User: The target is RelE, the mRNA-degrading endonuclease of a RelBE toxin-antitoxin system from Nocardiopsaceae.

Target sequence: MRPITLEPLARRQIQELPATEADEVATALLSLASADDPTLEVDPYMPGGVGPIPYHGVLLTARVEAVVTLYVDHVRVVAVRPRT

Starting minibinder: SPLSPEVQALLDRAAEILREMEAVKRGERGGLSEDERFRELFRLQMRLVSTFRELLAASPEAFENAPESLAARGADVDSEYFKNAVEAVRAEQ

Predicted structure:
């Protein structure tokens, strides 16, 4: 399983989620970190023309979205928020 | 000086992966959306990092000399793909 790094904003945002939503996104992040090809688990997210490495994506669950950057050797979580 | 057949094969594979990444980046693999291109580049990056792990395990000296060896094989060693792969393998040490 790839290590997961939470940026400070994402850590605070998870702490502010209801417990059910926090558990939901944690489960999804663990699945993402364990995937053979994590790019298949996210929707593309390419703000401002950033390049393909790291791969920029949005992990969607029923109630939550997580903005992530995927490296070959780890997952970085940039932001976590309720879906609109 | 001669390199082992294993090290030669790993360098050949890494050079081929780097050339394929540049071809995909430039759109020379037609029929891909931008997202499909970026996902393919990520998969190629996974293969490149794996190849560099094998190279380091087979010969730390060959890994250190990889920029010269890959440039001699026509690979772009100034590319972000090459630099990111080396950094990923070194971070595991």
């Amino acid at each position: 399983m790839r290590p997961i790094t939470l940026e400070p904003l994402a850590r605070r945002q998870i702490q502010e989620l209801p417990a059910t939503e926090a558990d939901e996104v944690a489960t999804a992040l663990l699945s993402l970190a364990s995937a053979d090809d994590p790019t298949l688990e996210v929707d593309p997210y390419m703000p401002g023309g950033v390049g393909p490495i790291p791969y920029h994506g949005v992990l969607l669950t029923a109630r939550v979205e997580a903005v992530v950057t995927l490296y070959v050797d780890h997952v970085r979580v940039v932001a976590v928020r309720p879906r609109t | 000086s001669p390199l082992s057949p294993e090290v030669q094969a790993l360098l050949d594979r890494a050079a081929e992966i780097l050339r394929e990444m540049e071809a995909v980046k430039r759109g020379e693999r037609g029929g891909l959306s931008e997202d499909e291109r970026f996902r393919e580049l990520f998969r190629l990056q996974m293969r490149l990092v794996s190849t560099f792990r094998e190279l380091l395990a087979a010969s730390p000296e060959a890994f250190e000399n990889a920029p010269e060896s890959l440039a001699a094989r026509g690979a772009d060693v100034d590319s972000e793909y090459f630099k990111n792969a080396v950094e990923a393998v070194r971070a595991e040490q």

Every structure and binding outcome here is a prediction from a modelled interface, not a measurement.

Is the binder's L41W variant likely to gain or lose affinity for the target?

Expert: Likely to lose a great deal. Leu41, on binder helix 2, rests against Pro52 in a target loop. With tryptophan there, no reliable binding mode emerges. The large indole may not fit the space that leucine fills, and the starting design remains the incumbent.

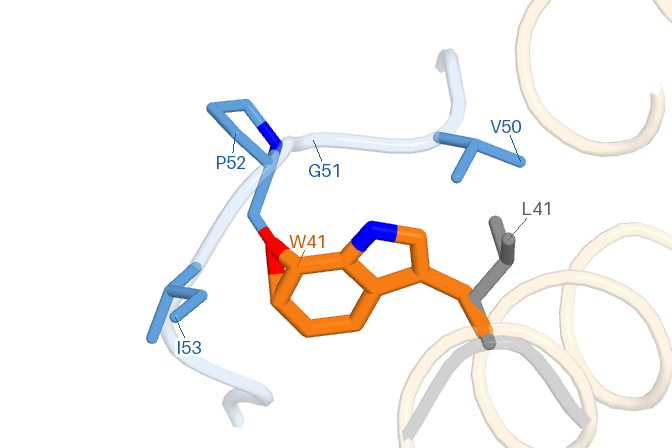
L41W near target Val50, Gly51, Pro52 and Ile53, with the old side chain gray, the new one orange and the target's residues blue. Only one of the repeated predictions is pictured each time, with dashes for its possible hydrogen bonds; a bond that most other predictions lack is treated as absent in the text.

User: Would M46Q bind more weakly than the incumbent, or more strongly?

Expert: Much more weakly, by prediction. The binder's Met46, also on helix 2, lies against target Asp37 and Val72, and the variant cannot be placed with confidence. Glutamine has a similar reach, but its polar amide probably makes a poor replacement for a greasy thioether beside valine.

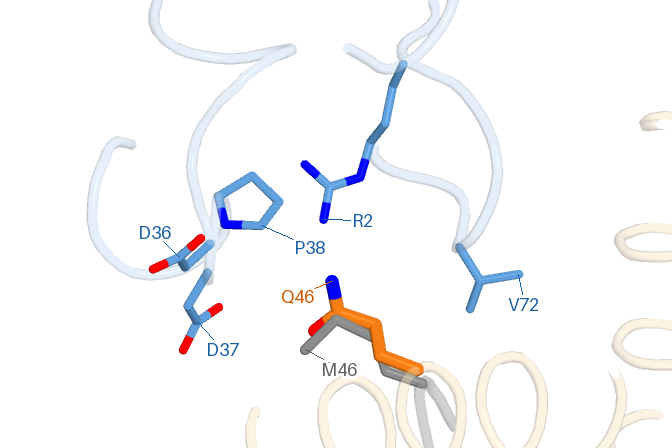
M46Q beside target Asp36, Asp37, Pro38 and Val72.

User: Does F42I still hold onto the target as well as before?

Expert: No, it is predicted to hold far less well. The binder's Phe42 sits in the middle of the helix 2 interface, touching target Pro38, Thr39, Tyr55, Leu70, Tyr71 and Val72. The isoleucine variant has no convincing bound arrangement, which suggests that a shorter, branched side chain cannot cover the same surface as the flat ring.

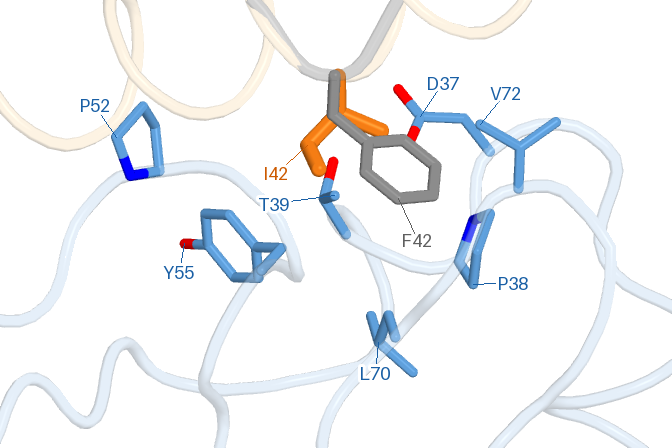
F42I laid onto the incumbent's pose, among target Pro38, Thr39, Tyr55, Leu70 and Val72.

User: Is R43E predicted to improve on the incumbent?

Expert: No, it is a large predicted step backward. Arg43 on binder helix 2 forms a salt bridge with target Asp37. Glutamate would put negative charge beside negative charge, a plausible reason why the modelled complex becomes uncertain.

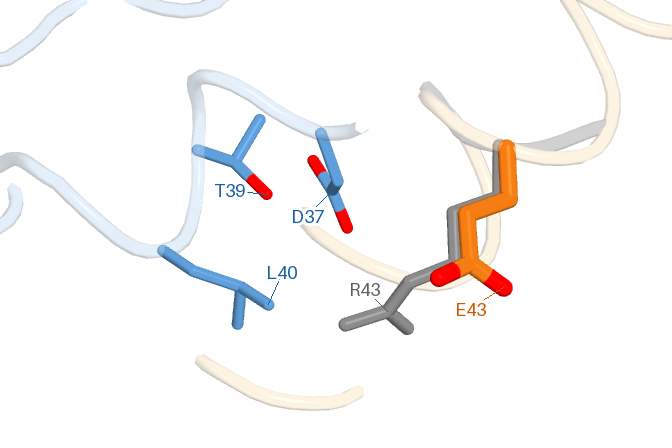
R43E superimposed on the incumbent's pose, near target Asp37, Thr39 and Leu40.

User: Assess whether D35E is likely to gain or lose affinity.

Expert: Likely to lose heavily. Asp35, early in binder helix 2, touches target Pro44 and hydrogen-bonds to target Tyr55. Glutamate keeps the charge, yet the variant finds no dependable position. Its extra methylene may carry the carboxylate past the spot where that bond can form.

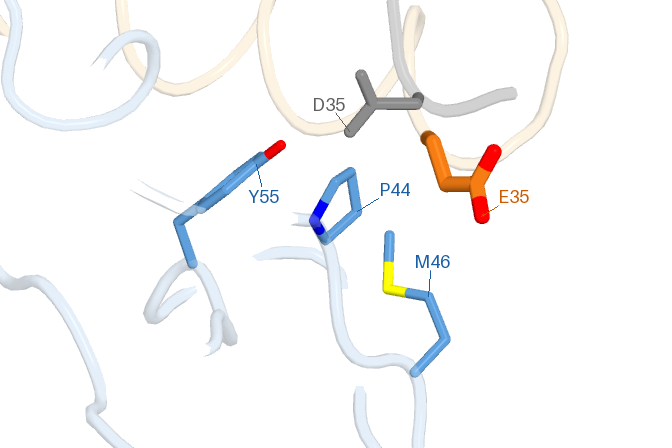
D35E beside target Pro44, Met46 and Tyr55.

User: Would D35R be weaker or stronger?

Expert: Far weaker, most likely, and with no trustworthy bound model. Arginine is long and donates hydrogen bonds, so it probably cannot stand in for a short acceptor next to the hydroxyl of target Tyr55.

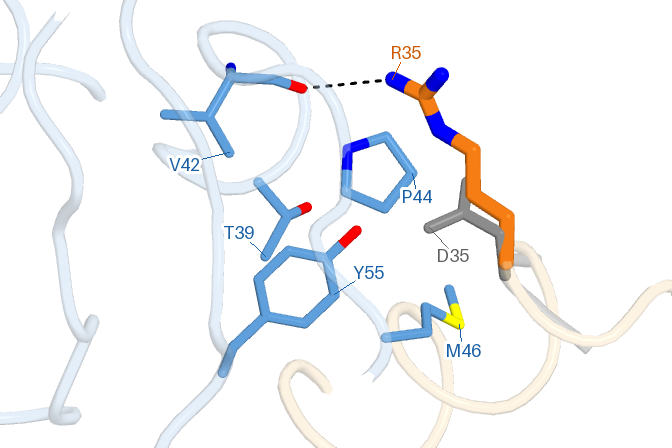
D35R near target Thr39, Val42, Pro44 and Tyr55.

User: Does F42W hold on as well as the incumbent?

Expert: No, its predicted grip is much poorer. Tryptophan keeps binder position 42 aromatic, but the model no longer settles on a complex. Taken with the isoleucine result, this suggests that the surface around target Pro38, Leu70 and Val72 is selective for phenylalanine's size and shape.

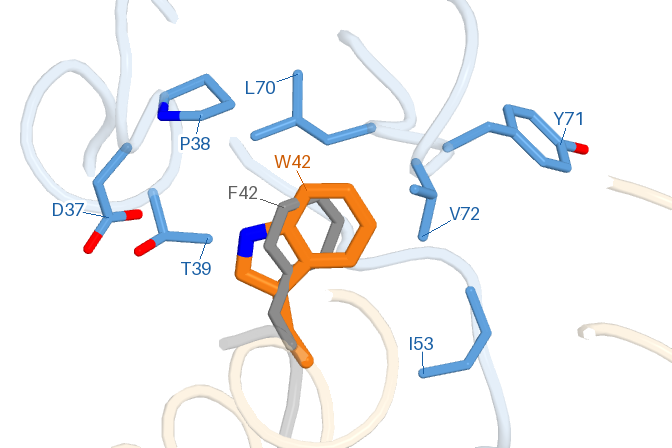
F42W among target Pro38, Thr39, Leu70, Tyr71 and Val72.

User: Is Q45M expected to be an improvement?

Expert: No, it is predicted to be roughly equal. Gln45 on binder helix 2 leans on target Val72, and methionine does the same. A more hydrophobic side chain seems to add little here, so the edit is not carried forward.

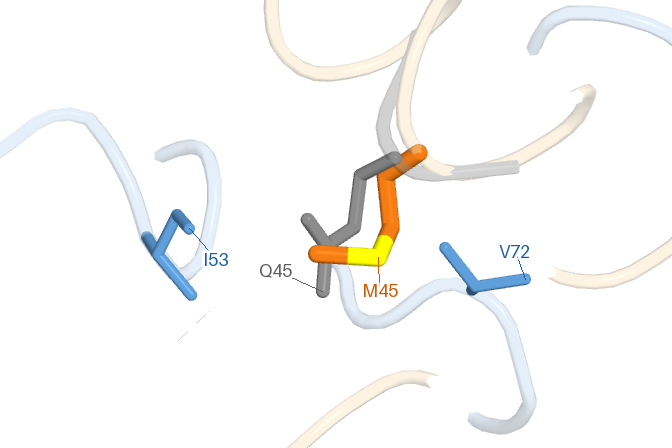
Q45M beside target Ile53 and Val72.

User: Is R39M likely to gain affinity or lose it?

Expert: Likely to lose a lot. Arg39 on binder helix 2 hydrogen-bonds to the backbone of target Thr39 and Val42 and to target Tyr55, while lying against that threonine and tyrosine. The variant's placement is unresolved. Methionine can mimic arginine's nonpolar stem but lacks its hydrogen-bonding head, which is probably the costly loss.

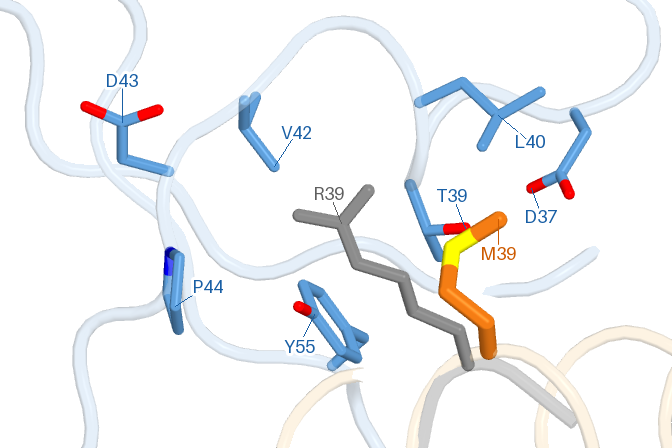
R39M laid onto the incumbent's pose, near target Thr39, Val42 and Tyr55.

User: Would F38M/M46N bind more weakly or more strongly?

Expert: Much more weakly, the prediction says. On binder helix 2, Phe38 meets the target's Met46, Pro52 and Tyr55, while the binder's own Met46 meets target Asp37 and Val72. One edit removes a ring, the other introduces a short amide, and no credible complex remains. Either could be harmful, and this variant cannot separate them.

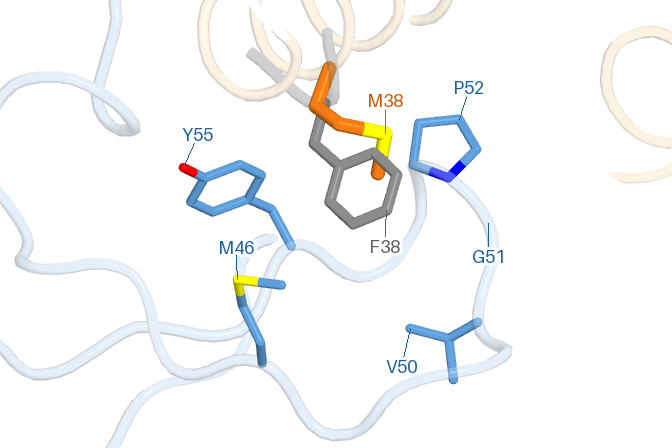
The F38M edit near target Met46, Pro52 and Tyr55.

User: Does D35L keep as good a hold on the target?

Expert: No, the computed hold is far worse, with no clear docking arrangement. Leucine branches much like the binder's Asp35 but cannot hydrogen-bond to target Tyr55. Alongside glutamate and arginine, it suggests that this position needs both short reach and a polar acceptor.

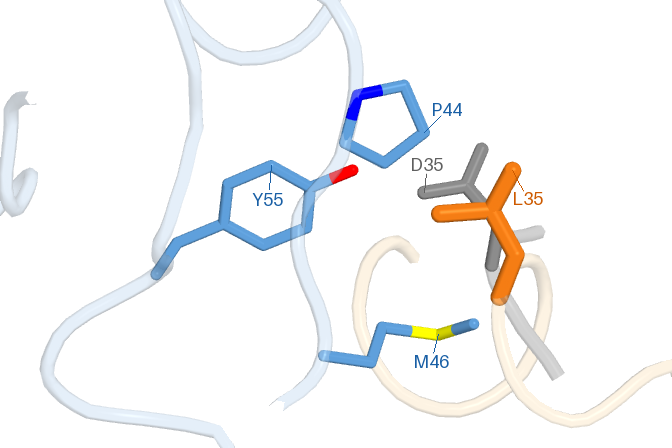
D35L beside target Pro44, Met46 and Tyr55.

User: Is M46G predicted to do better than the incumbent?

Expert: No, it is predicted to fall far behind, and its bound position is uncertain. Glycine removes the binder side chain that covers target Asp37 and Val72, and it may also loosen helix 2. As with glutamine, the result points to a need for nonpolar bulk here.

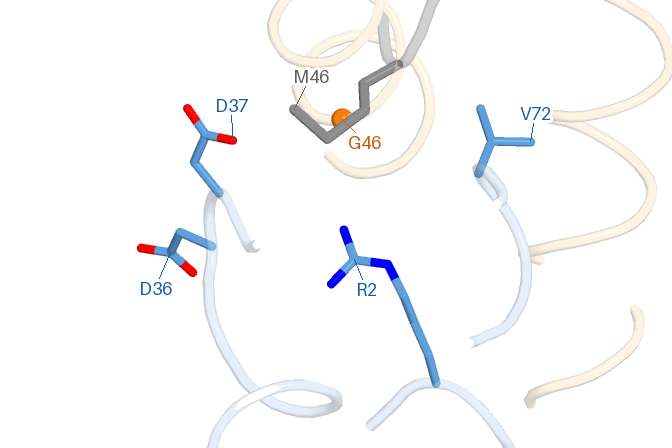
M46G near target Arg2, Asp36, Asp37 and Val72.

User: Assess whether Q45N/N84A is likely to gain or lose affinity.

Expert: Likely to gain, and it becomes the incumbent. On binder helix 2, Asn45 keeps glutamine's contact with target Val72. On helix 4, Ala84 only grazes target Ile53, which Asn84 rests against in the starting design. The binder's Arg43 also gains packing against target Asp37. Smaller side chains may let the helices seat better, but neither edit can be credited alone.

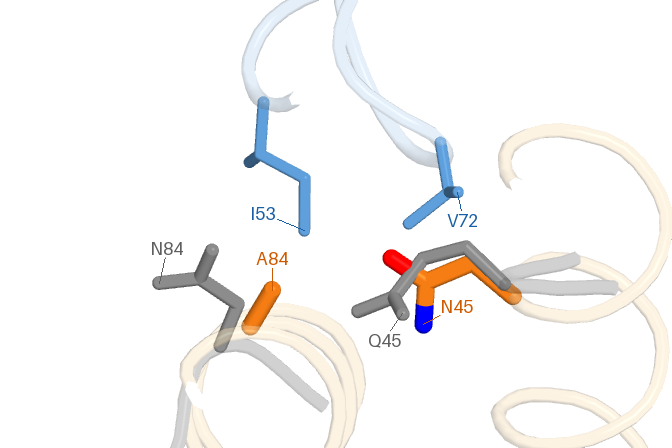
Q45N/N84A with target Ile53 and Val72.

User: Would R39T, added to this new incumbent, bind more weakly or more strongly?

Expert: Far more weakly, most likely, and the model offers no firm placement. Threonine is polar but probably too short to reach the target's Tyr55 and the backbone of its Thr39 and Val42. Considered with methionine, it implies that binder position 39 needs length and hydrogen-bond donors together.

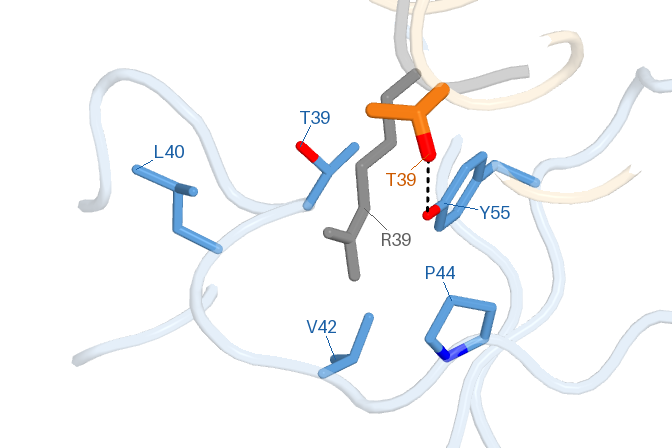
R39T near target Thr39, Val42, Pro44 and Tyr55.

User: Does A88V still hold onto the target as well?

Expert: Yes, and it is predicted to hold even better. In the incumbent, Ala88 on binder helix 4 touches target Asp73, and valine keeps the same partner. Its extra methyl groups may fill the space against that loop more completely. A88V is carried forward with Q45N/N84A.

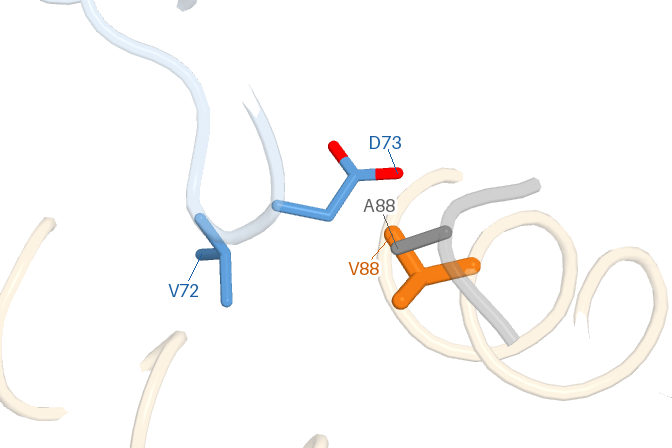
A88V beside target Val72 and Asp73.

User: On this background, is D35E predicted to be an improvement?

Expert: No, it is a predicted step backward, so the binder keeps Asp35. This time there is a modelled complex to inspect: Glu35 still touches target Pro44 but loses the hydrogen bond to target Tyr55. That supports the idea that the carboxylate's placement matters, beyond its charge.

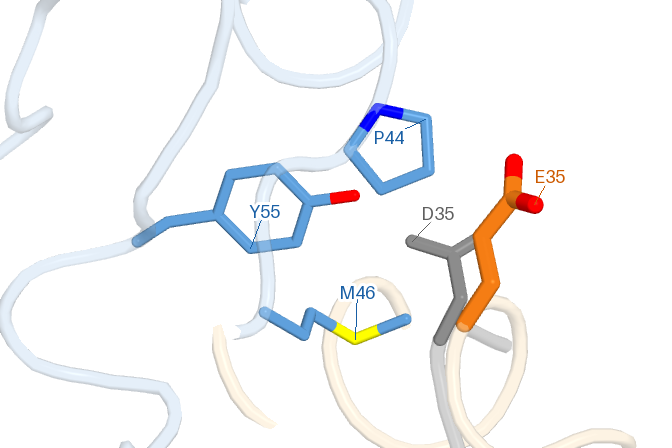
D35E with target Pro44, Met46 and Tyr55.

User: Is A72E likely to gain or lose affinity?

Expert: Likely neither, as predicted affinity holds about level. The binder's Ala72 is on helix 3 and has no lasting contact with the target, nor does glutamate in its place. The added charge presumably faces solvent, and the incumbent is unchanged.

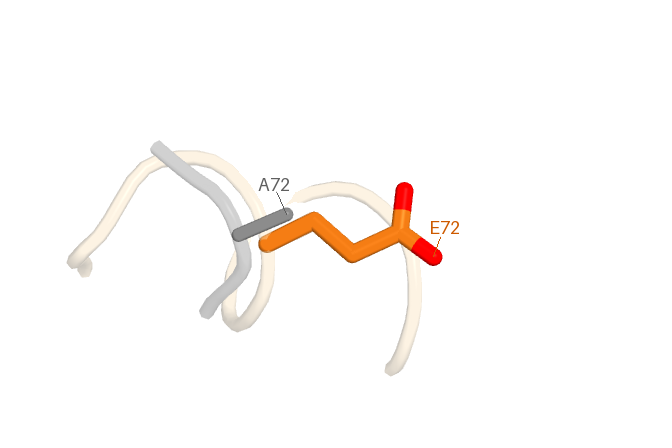
A72E, with no target residue close enough to be drawn.

User: Would Y81F be weaker than the incumbent, or stronger?

Expert: Stronger, by prediction, and the edit is kept. Tyr81 on binder helix 4 lies against target Pro52 and Ile53. Phenylalanine preserves those contacts, although the binder's Glu80 no longer touches target Ile53. Shedding a hydroxyl may suit this nonpolar patch, but the contacts alone do not explain the gain.

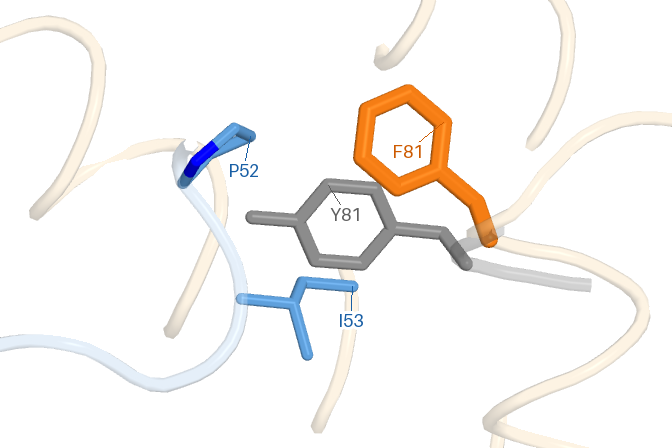
Y81F beside target Pro52 and Ile53.

User: Does F38P hold on as well as before?

Expert: No, it is expected to hold far less well. The incumbent's Phe38 spans target Met46, Gly51, Pro52 and Tyr55, whereas proline reaches only target Val50 and Tyr55. The binder's Phe42 picks up contact with target Tyr55, but other neighbors suffer: Asp35 leaves target Pro44, Arg39 loses its hydrogen bond to the backbone of target Val42, and Arg43 stops packing against target Asp37. Proline lacks both the aromatic surface and a backbone NH, so it may distort helix 2 as well as leave a gap.

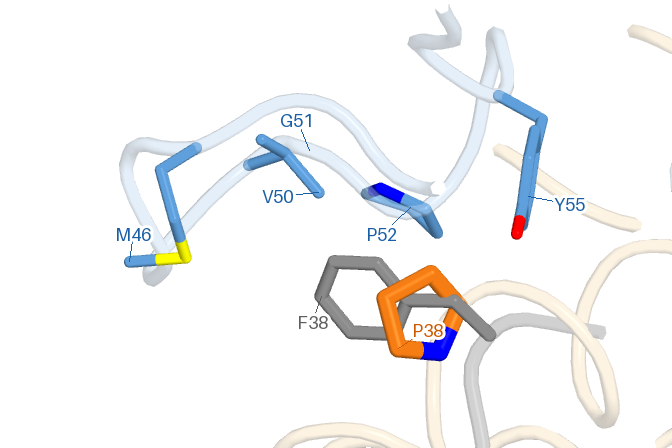
F38P near target Met46, Val50, Gly51, Pro52 and Tyr55.

User: Which design is best overall?

Expert: The one carrying Q45N/Y81F/N84A/A88V. It is predicted to bind far better than the start, with a confidently modelled interface.

Final sequence: SPLSPEVQALLDRAAEILREMEAVKRGERGGLSEDERFRELFRLNMRLVSTFRELLAASPEAFENAPESLAARGADVDSEFFKAAVEVVRAEQ

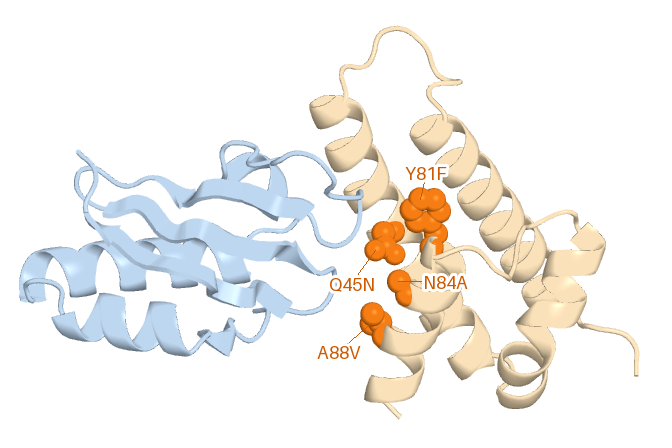
The whole final complex, with the target pale blue, the binder pale orange and the side chains that differ from the start as orange spheres.

User: What does this target want from a binder?

Expert: The predictions favor a closely fitted nonpolar face on binder helix 2. Phe38 and Leu41 meet the target loop around Pro52, Phe42 covers the surface between target Pro38 and Val72, and the binder's Met46 and Val49 lie against that same valine. Beside them, they favor polar groups with the appropriate reach: a short Asp35 for target Tyr55, a long Arg39 for that tyrosine and the nearby target backbone, and a positive Arg43 for target Asp37.

The predicted gains come from modest edits around that core. On binder helix 4, these are nonpolar Phe81 against target Pro52 and Ile53, and Val88 against target Asp73. The smaller Asn45 and Ala84 are favored as a pair.

In the binder, the predictions argue against tryptophan at 41 or 42, isoleucine at 42, a polar or missing side chain at 46, proline at 38, charge reversal at 43, and replacing Asp35 or Arg39, even with something as similar as glutamate for aspartate.